Side chain swaps in a minibinder for a bacterial DNA-binding protein

The target is a bacterial DNA-binding protein: MNTEQIIQSWHEPALHTLGSLLSVRKANLRKINRDENNAMVLQQEFIESLMNYHRISLWQASEIAASLVRAGRVARYGRFLQIKEGVA

The starting minibinder is: DNNKDPVLVILDITKVSEGGDTSQKIPFGDSTFDVAQRFEDGKRYVSIIEYLPDGTALLLAKAKFDSEGNLLEEENLSPDIDFTIILEPLN

In silico complex, binder last:
């Protein structure tokens, strides 16, 4: 499996990690009656969570995050990330 | 919506070169706005993000401009604020 295939194999586990981080933000927004669909997570927080939860290097976590954005699975706004919904 | 407050956001494009980005935090009531500009592949992307007192961040607006400063895409996601985003200067 080449480097690209290895990074792509991390997409689903990484999306699960980002989804968990977003879930906390969504719950906070629901409590104050704001649109939870606009919730965001800092890119650095996502990368650090990938490193800690999956015990991978900064380089690997950074490449996974970048790959998710290039693949259109994650949207980046400034320093923040959202998961792109599957139908879009 | 006629119930939204109009807010004009003016961004200095000279602070971001190709491949770079910048952001600026602006206090607003009990919140902070993070206004971000990114320049990539000849396009400028602008995002307005609200950072709540508890640390939660949410997207309020986004816009995309071409290299000439023409608006390509714009979306306002705030229920209360109607953003108008202006780029200055263009070089």
């Amino acid at each position: 499996m080449n480097t690209e295939q290895i990074i792509q194999s991390w997409h689903e586990p990484a999306l699960h990690t980002l989804g968990s981080l977003l879930s906390v933000r969504k719950a906070n927004l629901r409590k104050i009656n704001r649109d939870e669909n606009n919730a965001m997570v800092l890119q650095q927080e996502f990368i650090e969570s990938l490193m800690n939860y999956h015990r991978i290097s900064l380089w690997q976590a950074s490449e996974i995050a970048a790959s998710l954005v290039r693949a259109g699975r994650v949207a980046r706004y400034g320093r923040f990330l959202q998961i792109k919904e599957g139908v879009a | 919506d006629n119930n939204k407050d109009p807010v004009l956001v003016i961004l200095d494009i000279t602070k971001v070169s190709e491949g770079g980005d910048t952001s600026q935090k602006i206090p607003f009531g009990d919140s902070t706005f993070d206004v971000a500009q990114r320049f990539e592949d000849g396009k400028r992307y602008v995002s307005i993000i609200e950072y709540l007192p508890d640390g939660t961040a949410l997207l309020l607006a986004k816009a995309k401009f071409d290299s000439e400063g023409n608006l390509l895409e714009e979306e306002n996601l705030s229920p209360d604020i109607d953003f108008t985003i202006i780029l200055e200067p263009l070089n």

Every structure here is modelled, and every verdict on binding is a prediction drawn from those models, not a measurement.

Problem: With the starting design as the template, what is the call on I49W plus L77T: keep, cut or indifferent?

Solution: Cut; predicted binding worsens sharply. The binder's Ile49 nestles against the target's Met40, Tyr77 and Phe80, and its Leu77 meets target Asn38. The candidate has no reliable bound model. Tryptophan may be too bulky, but either swap could be responsible.

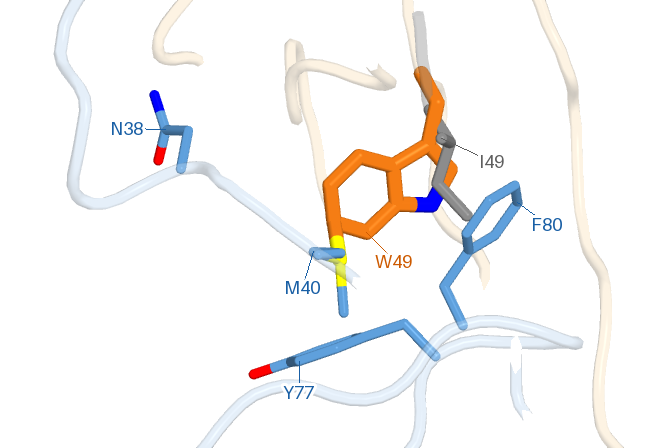
I49W, old side chain gray and new orange, with target Asn38, Met40, Tyr77 and Phe80 in blue. Each close-up shows one of several predicted models, with close polar atoms joined by dashes; the text follows the consensus of the predictions, so the two can differ.

Problem: How does predicted affinity change with L58Y?

Solution: It falls. Leu58, on the binder's fifth strand, rests against target Leu29, Arg34 and Asn38. The tyrosine version cannot be placed confidently, perhaps because its long ring overfills that space.

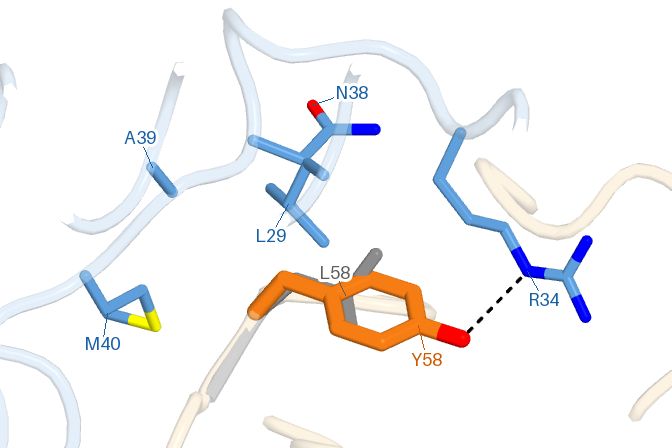
L58Y with target Leu29, Arg34 and Asn38.

Problem: Does L58F with L59V reduce the binder's hold?

Solution: Yes, the predicted hold is greatly reduced, and the docking becomes uncertain. Binder Leu59 normally pairs its backbone with target Asn38 while touching Met40 and Tyr77. Shorter valine may lose that reach, and a ring at 58 may again crowd its neighbours.

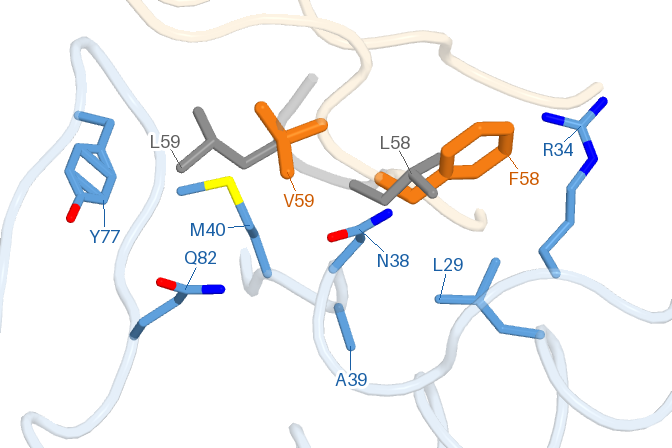
L58F and L59V with target Leu29, Arg34, Asn38, Met40 and Tyr77.

Problem: Is K62M worth pursuing?

Solution: Not for predicted binding, which is about unchanged. Binder Lys62 lies against target Tyr77 and hydrogen bonds to it. Methionine keeps only the packing, suggesting that the bond is dispensable.

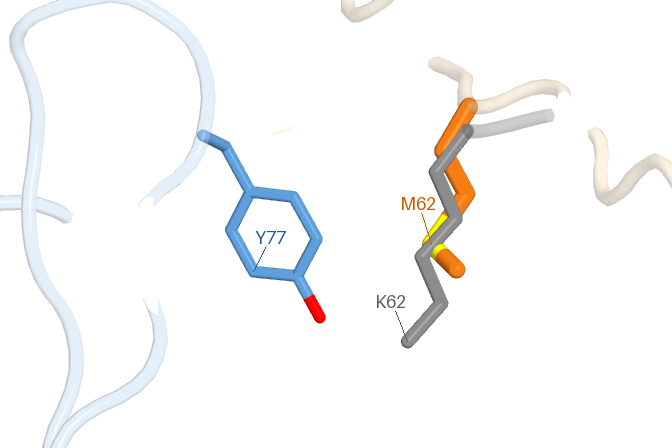
K62M beside target Tyr77.

Problem: Does A57M weaken or strengthen binding?

Solution: It greatly weakens predicted binding. Binder Ala57 makes a backbone hydrogen bond with target Met40 and touches Phe80. Methionine yields no dependable pose; with the backbones so close, there is probably little room for it.

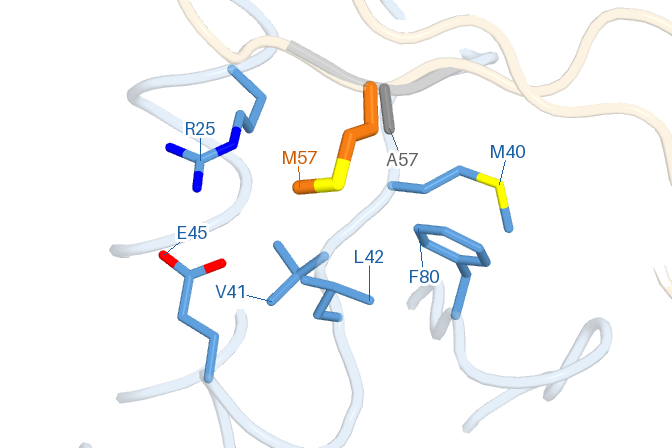
A57M with target Met40, Leu42 and Phe80.

Problem: Does the A57W candidate bind more tightly or more loosely than the template?

Solution: Far more loosely, by prediction. No trustworthy complex emerges, consistent with tryptophan's double ring crowding target Met40 and Phe80, where alanine needs space for only a methyl group.

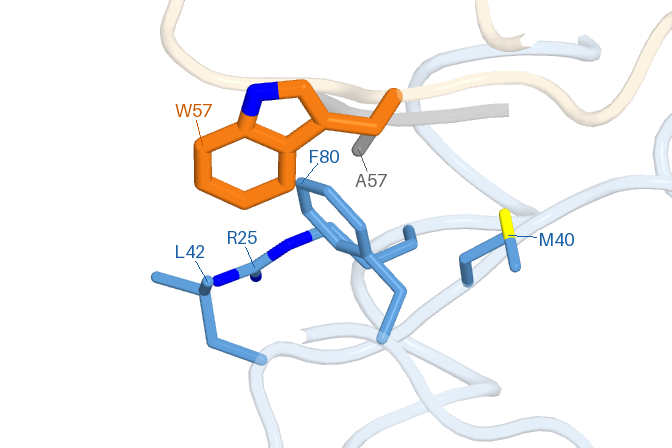
A57W with target Met40, Leu42 and Phe80.

Problem: Keep, cut or indifferent on S23V plus E50V?

Solution: Cut; computed binding is much worse, with no settled pose. Binder Ser23 only grazes target Arg79, whereas binder Glu50 forms a salt bridge with target Arg34. Valine cannot supply that charge, the likelier cause, though the swaps are not separated.

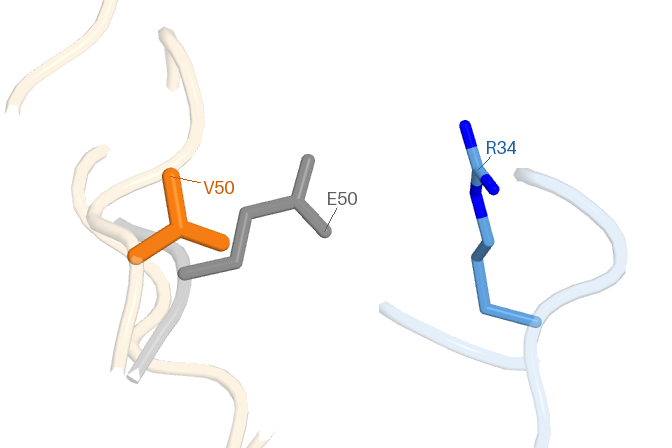
E50V beside target Arg34.

Problem: What happens to predicted affinity with I49L?

Solution: It falls, and the binder's placement becomes doubtful. Leucine is the same size as isoleucine but branches farther from the backbone, so the patch of target Met40, Tyr77 and Phe80 appears sensitive to shape.

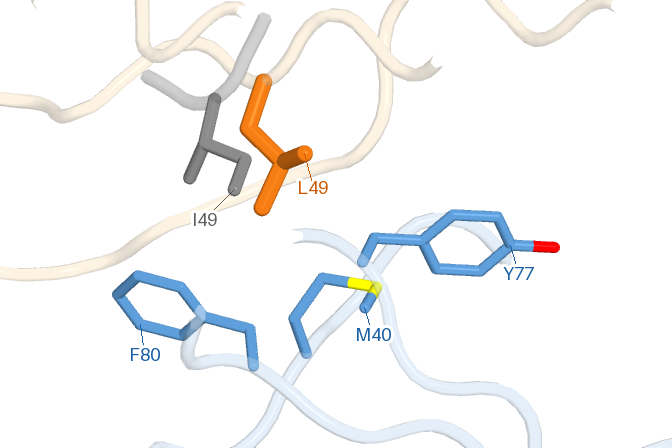
I49L with target Met40, Tyr77 and Phe80.

Problem: Does S23N loosen the binder's hold?

Solution: No, the predicted hold is essentially unaffected. Serine skims target Arg79, and asparagine skims both Gly78 and Arg79. Neither small polar side chain engages much here.

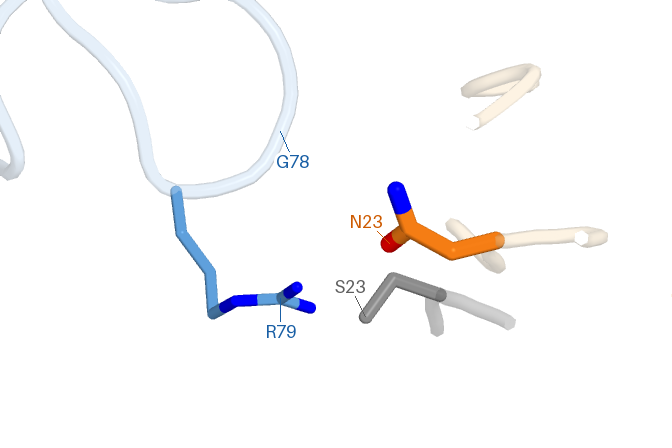
S23N near target Gly78 and Arg79.

Problem: Is I49L with E50D worth pursuing?

Solution: No, it is predicted to bind far worse and lacks a convincing pose. The drop exceeds that of I49L alone, suggesting that aspartate, despite keeping the charge, is too short to pair well with target Arg34.

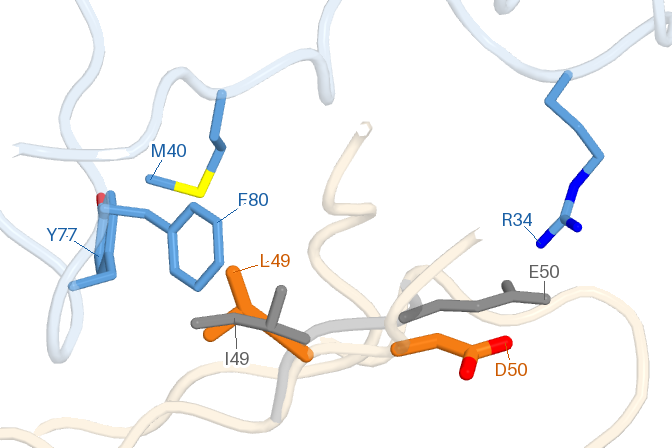
I49L and E50D with target Arg34, Met40, Tyr77 and Phe80.

Problem: Does T56Q with A57L weaken or strengthen binding?

Solution: It weakens modelled binding severely, leaving the new contacts unknown. In the template, binder Thr56 leans on target Leu29. Glutamine may disturb that fit, while leucine brings bulk to position 57 again.

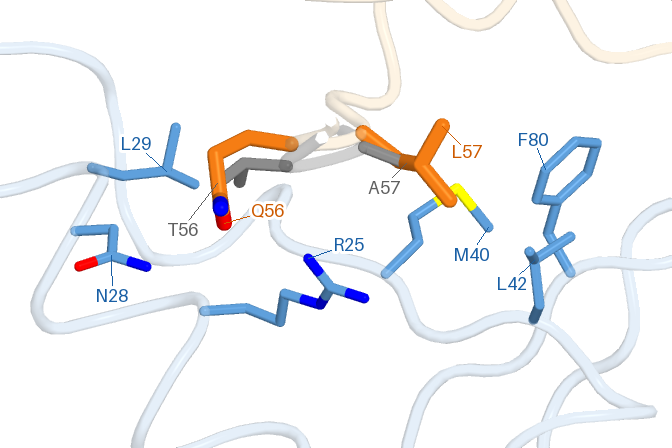
T56Q and A57L with target Leu29, Met40 and Phe80.

Problem: Is S23Q a tighter or looser binder than the template?

Solution: Neither; it is expected to bind about as well. Glutamine reaches target Arg79 with a hydrogen bond, and binder Lys25 no longer sits near that like charge. Both look helpful, so the contacts leave the flat result unexplained.

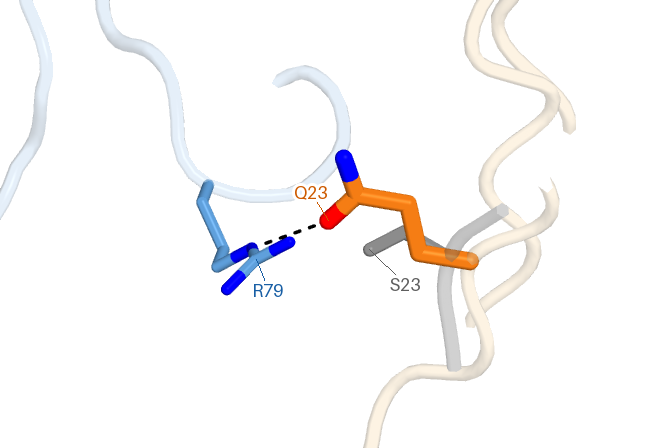
S23Q beside target Arg79.

Problem: What is the call on A57I plus K62V?

Solution: Cut; predicted binding worsens, and the arrangement is unresolved. Isoleucine adds bulk near target Met40 and Phe80, while valine lacks lysine's reach along target Tyr77. Either could contribute.

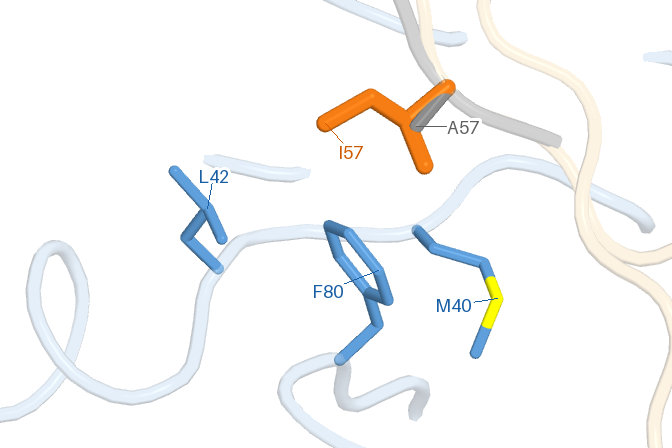
A57I with target Met40, Leu42 and Phe80.

Problem: How does predicted affinity respond to L52Y?

Solution: It rises, and this candidate becomes the template. Leu52, on the binder's fourth strand, only brushes target Leu29, Ile32 and Arg34. Tyrosine packs against Ile32 and hydrogen bonds to Arg34, so a ring with a polar tip seems to suit this mixed surface. Elsewhere, binder Asp34 meets target Phe80, and the backbone of binder Gly55 bonds to target Arg25.

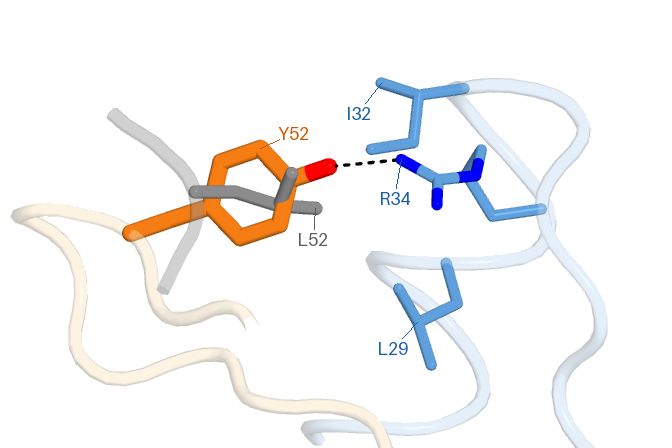
L52Y with target Leu29, Ile32 and Arg34.

Problem: Does L59R reduce the hold on the target?

Solution: Yes, the predicted hold drops steeply, and no credible complex remains. Arginine probably forces a charge into the largely nonpolar spot that leucine fills against target Met40 and Tyr77.

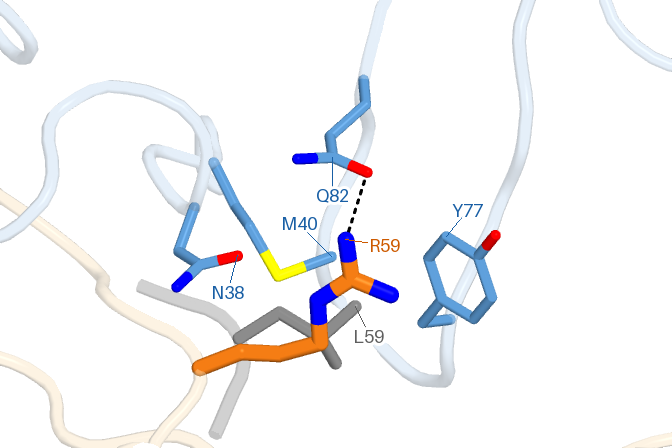
L59R with target Asn38, Met40, Tyr77 and Gln82.

Problem: Is D21E with Y51I worth pursuing?

Solution: Yes, it is predicted to bind better, and both swaps join the template. Binder Glu21 keeps the salt bridge to target Arg76, and binder Ile51 takes over tyrosine's contact with target Phe80. Target Arg25 shifts its hydrogen bond from the backbone of binder Gly55 to that of Asp54 and meets Thr56, while binder Ala57 now presses on target Met40. The fit may be snugger, but neither swap can take sole credit.

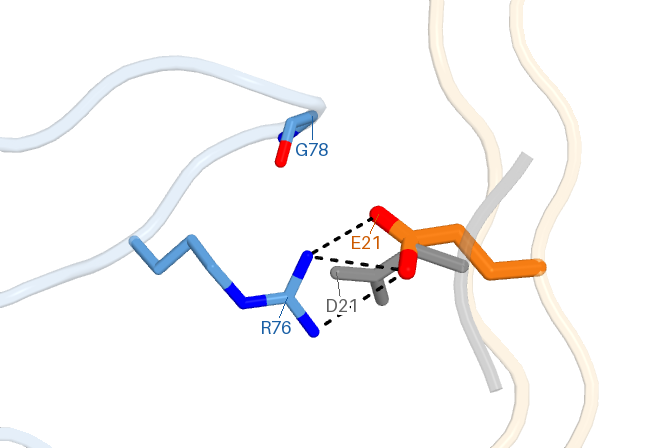
D21E with target Arg76 and Gly78.

Problem: Does A57I alone weaken or strengthen binding?

Solution: It greatly weakens predicted binding. Isoleucine retains alanine's contacts with target Met40 and Phe80, and binder Pro79 gains one with target Arg34. However, binder Asp54 and Thr56 let go of target Arg25, hinting that the extra bulk displaces the adjoining loop.

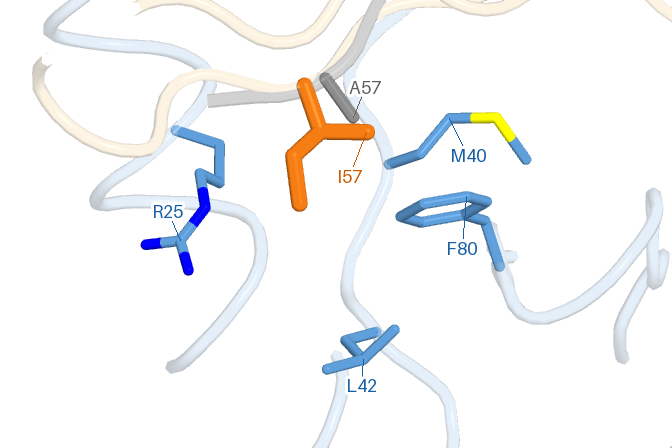
A57I with target Arg25, Met40, Leu42 and Phe80.

Problem: Does the candidate with L58I and L77F bind more tightly or more loosely?

Solution: Neither, by prediction, so the template stays. Binder Ile58 still meets target Leu29, Arg34 and Asn38, and binder Phe77 still meets Asn38. Binder Thr56 loses touch with target Arg25 at no evident net cost.

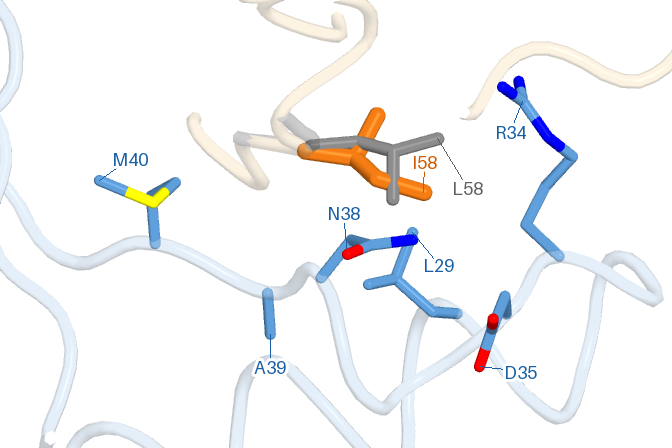
L58I with target Leu29, Arg34 and Asn38.

Problem: Keep, cut or indifferent on E21L?

Solution: Keep; predicted binding improves greatly. On the binder's second strand, Leu21 gives up the salt bridge to target Arg76 and settles against Gly78 and Arg79. Binder Glu40 now pairs with Arg76 instead, while binder Arg38 packs against Arg76 and hydrogen bonds to the Gly78 backbone. The likely benefit is added packing with the target's charge still partnered.

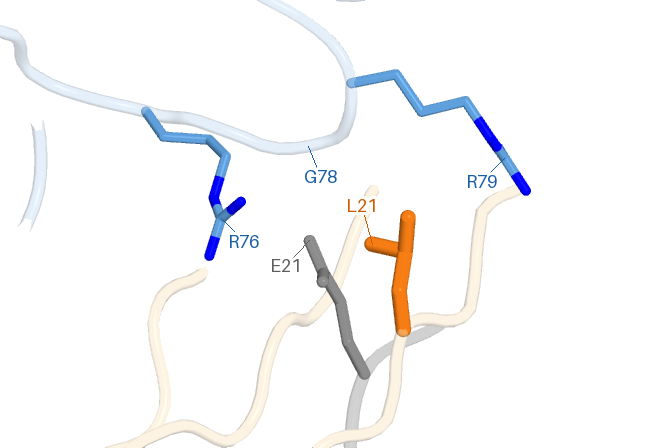
E21L with target Arg76, Gly78 and Arg79.

That candidate is the best overall. It differs from the start by D21L, Y51I and L52Y, and is predicted to bind far better, with a confidently modelled interface.

Its sequence is: DNNKDPVLVILDITKVSEGGLTSQKIPFGDSTFDVAQRFEDGKRYVSIIEIYPDGTALLLAKAKFDSEGNLLEEENLSPDIDFTIILEPLN

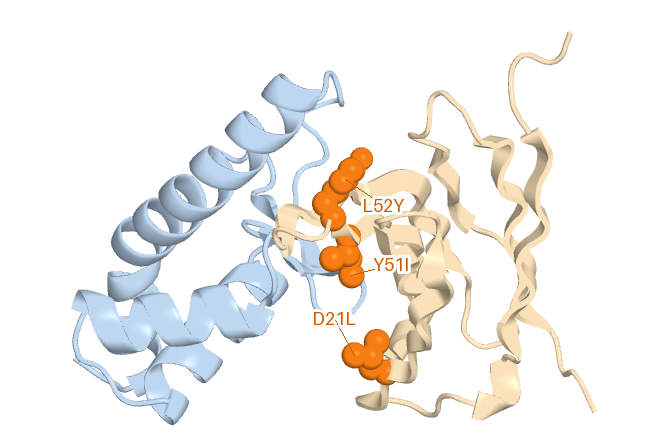
The final complex, target pale blue and binder pale orange, with side chains that differ from the start as orange spheres.

The predictions favor a binder whose fifth strand pairs with the backbone of target Asn38 and Met40, using a tiny alanine at 57, leucine or isoleucine at 58, and leucine at 59. Beside it, binder Ile49 and Ile51 help cover the target's nonpolar patch of Met40, Tyr77 and Phe80. Target Arg34 is well served by binder Glu50 and Tyr52, and binder position 21 does best with leucine, leaving Glu40 to partner target Arg76.

Binder positions 23 and 62 tolerate some change. The swaps to avoid, judging partly from paired changes, are added bulk at 57, aromatic rings at 58, arginine at 59, a reshaped side chain at 49, and a shorter or uncharged one at 50.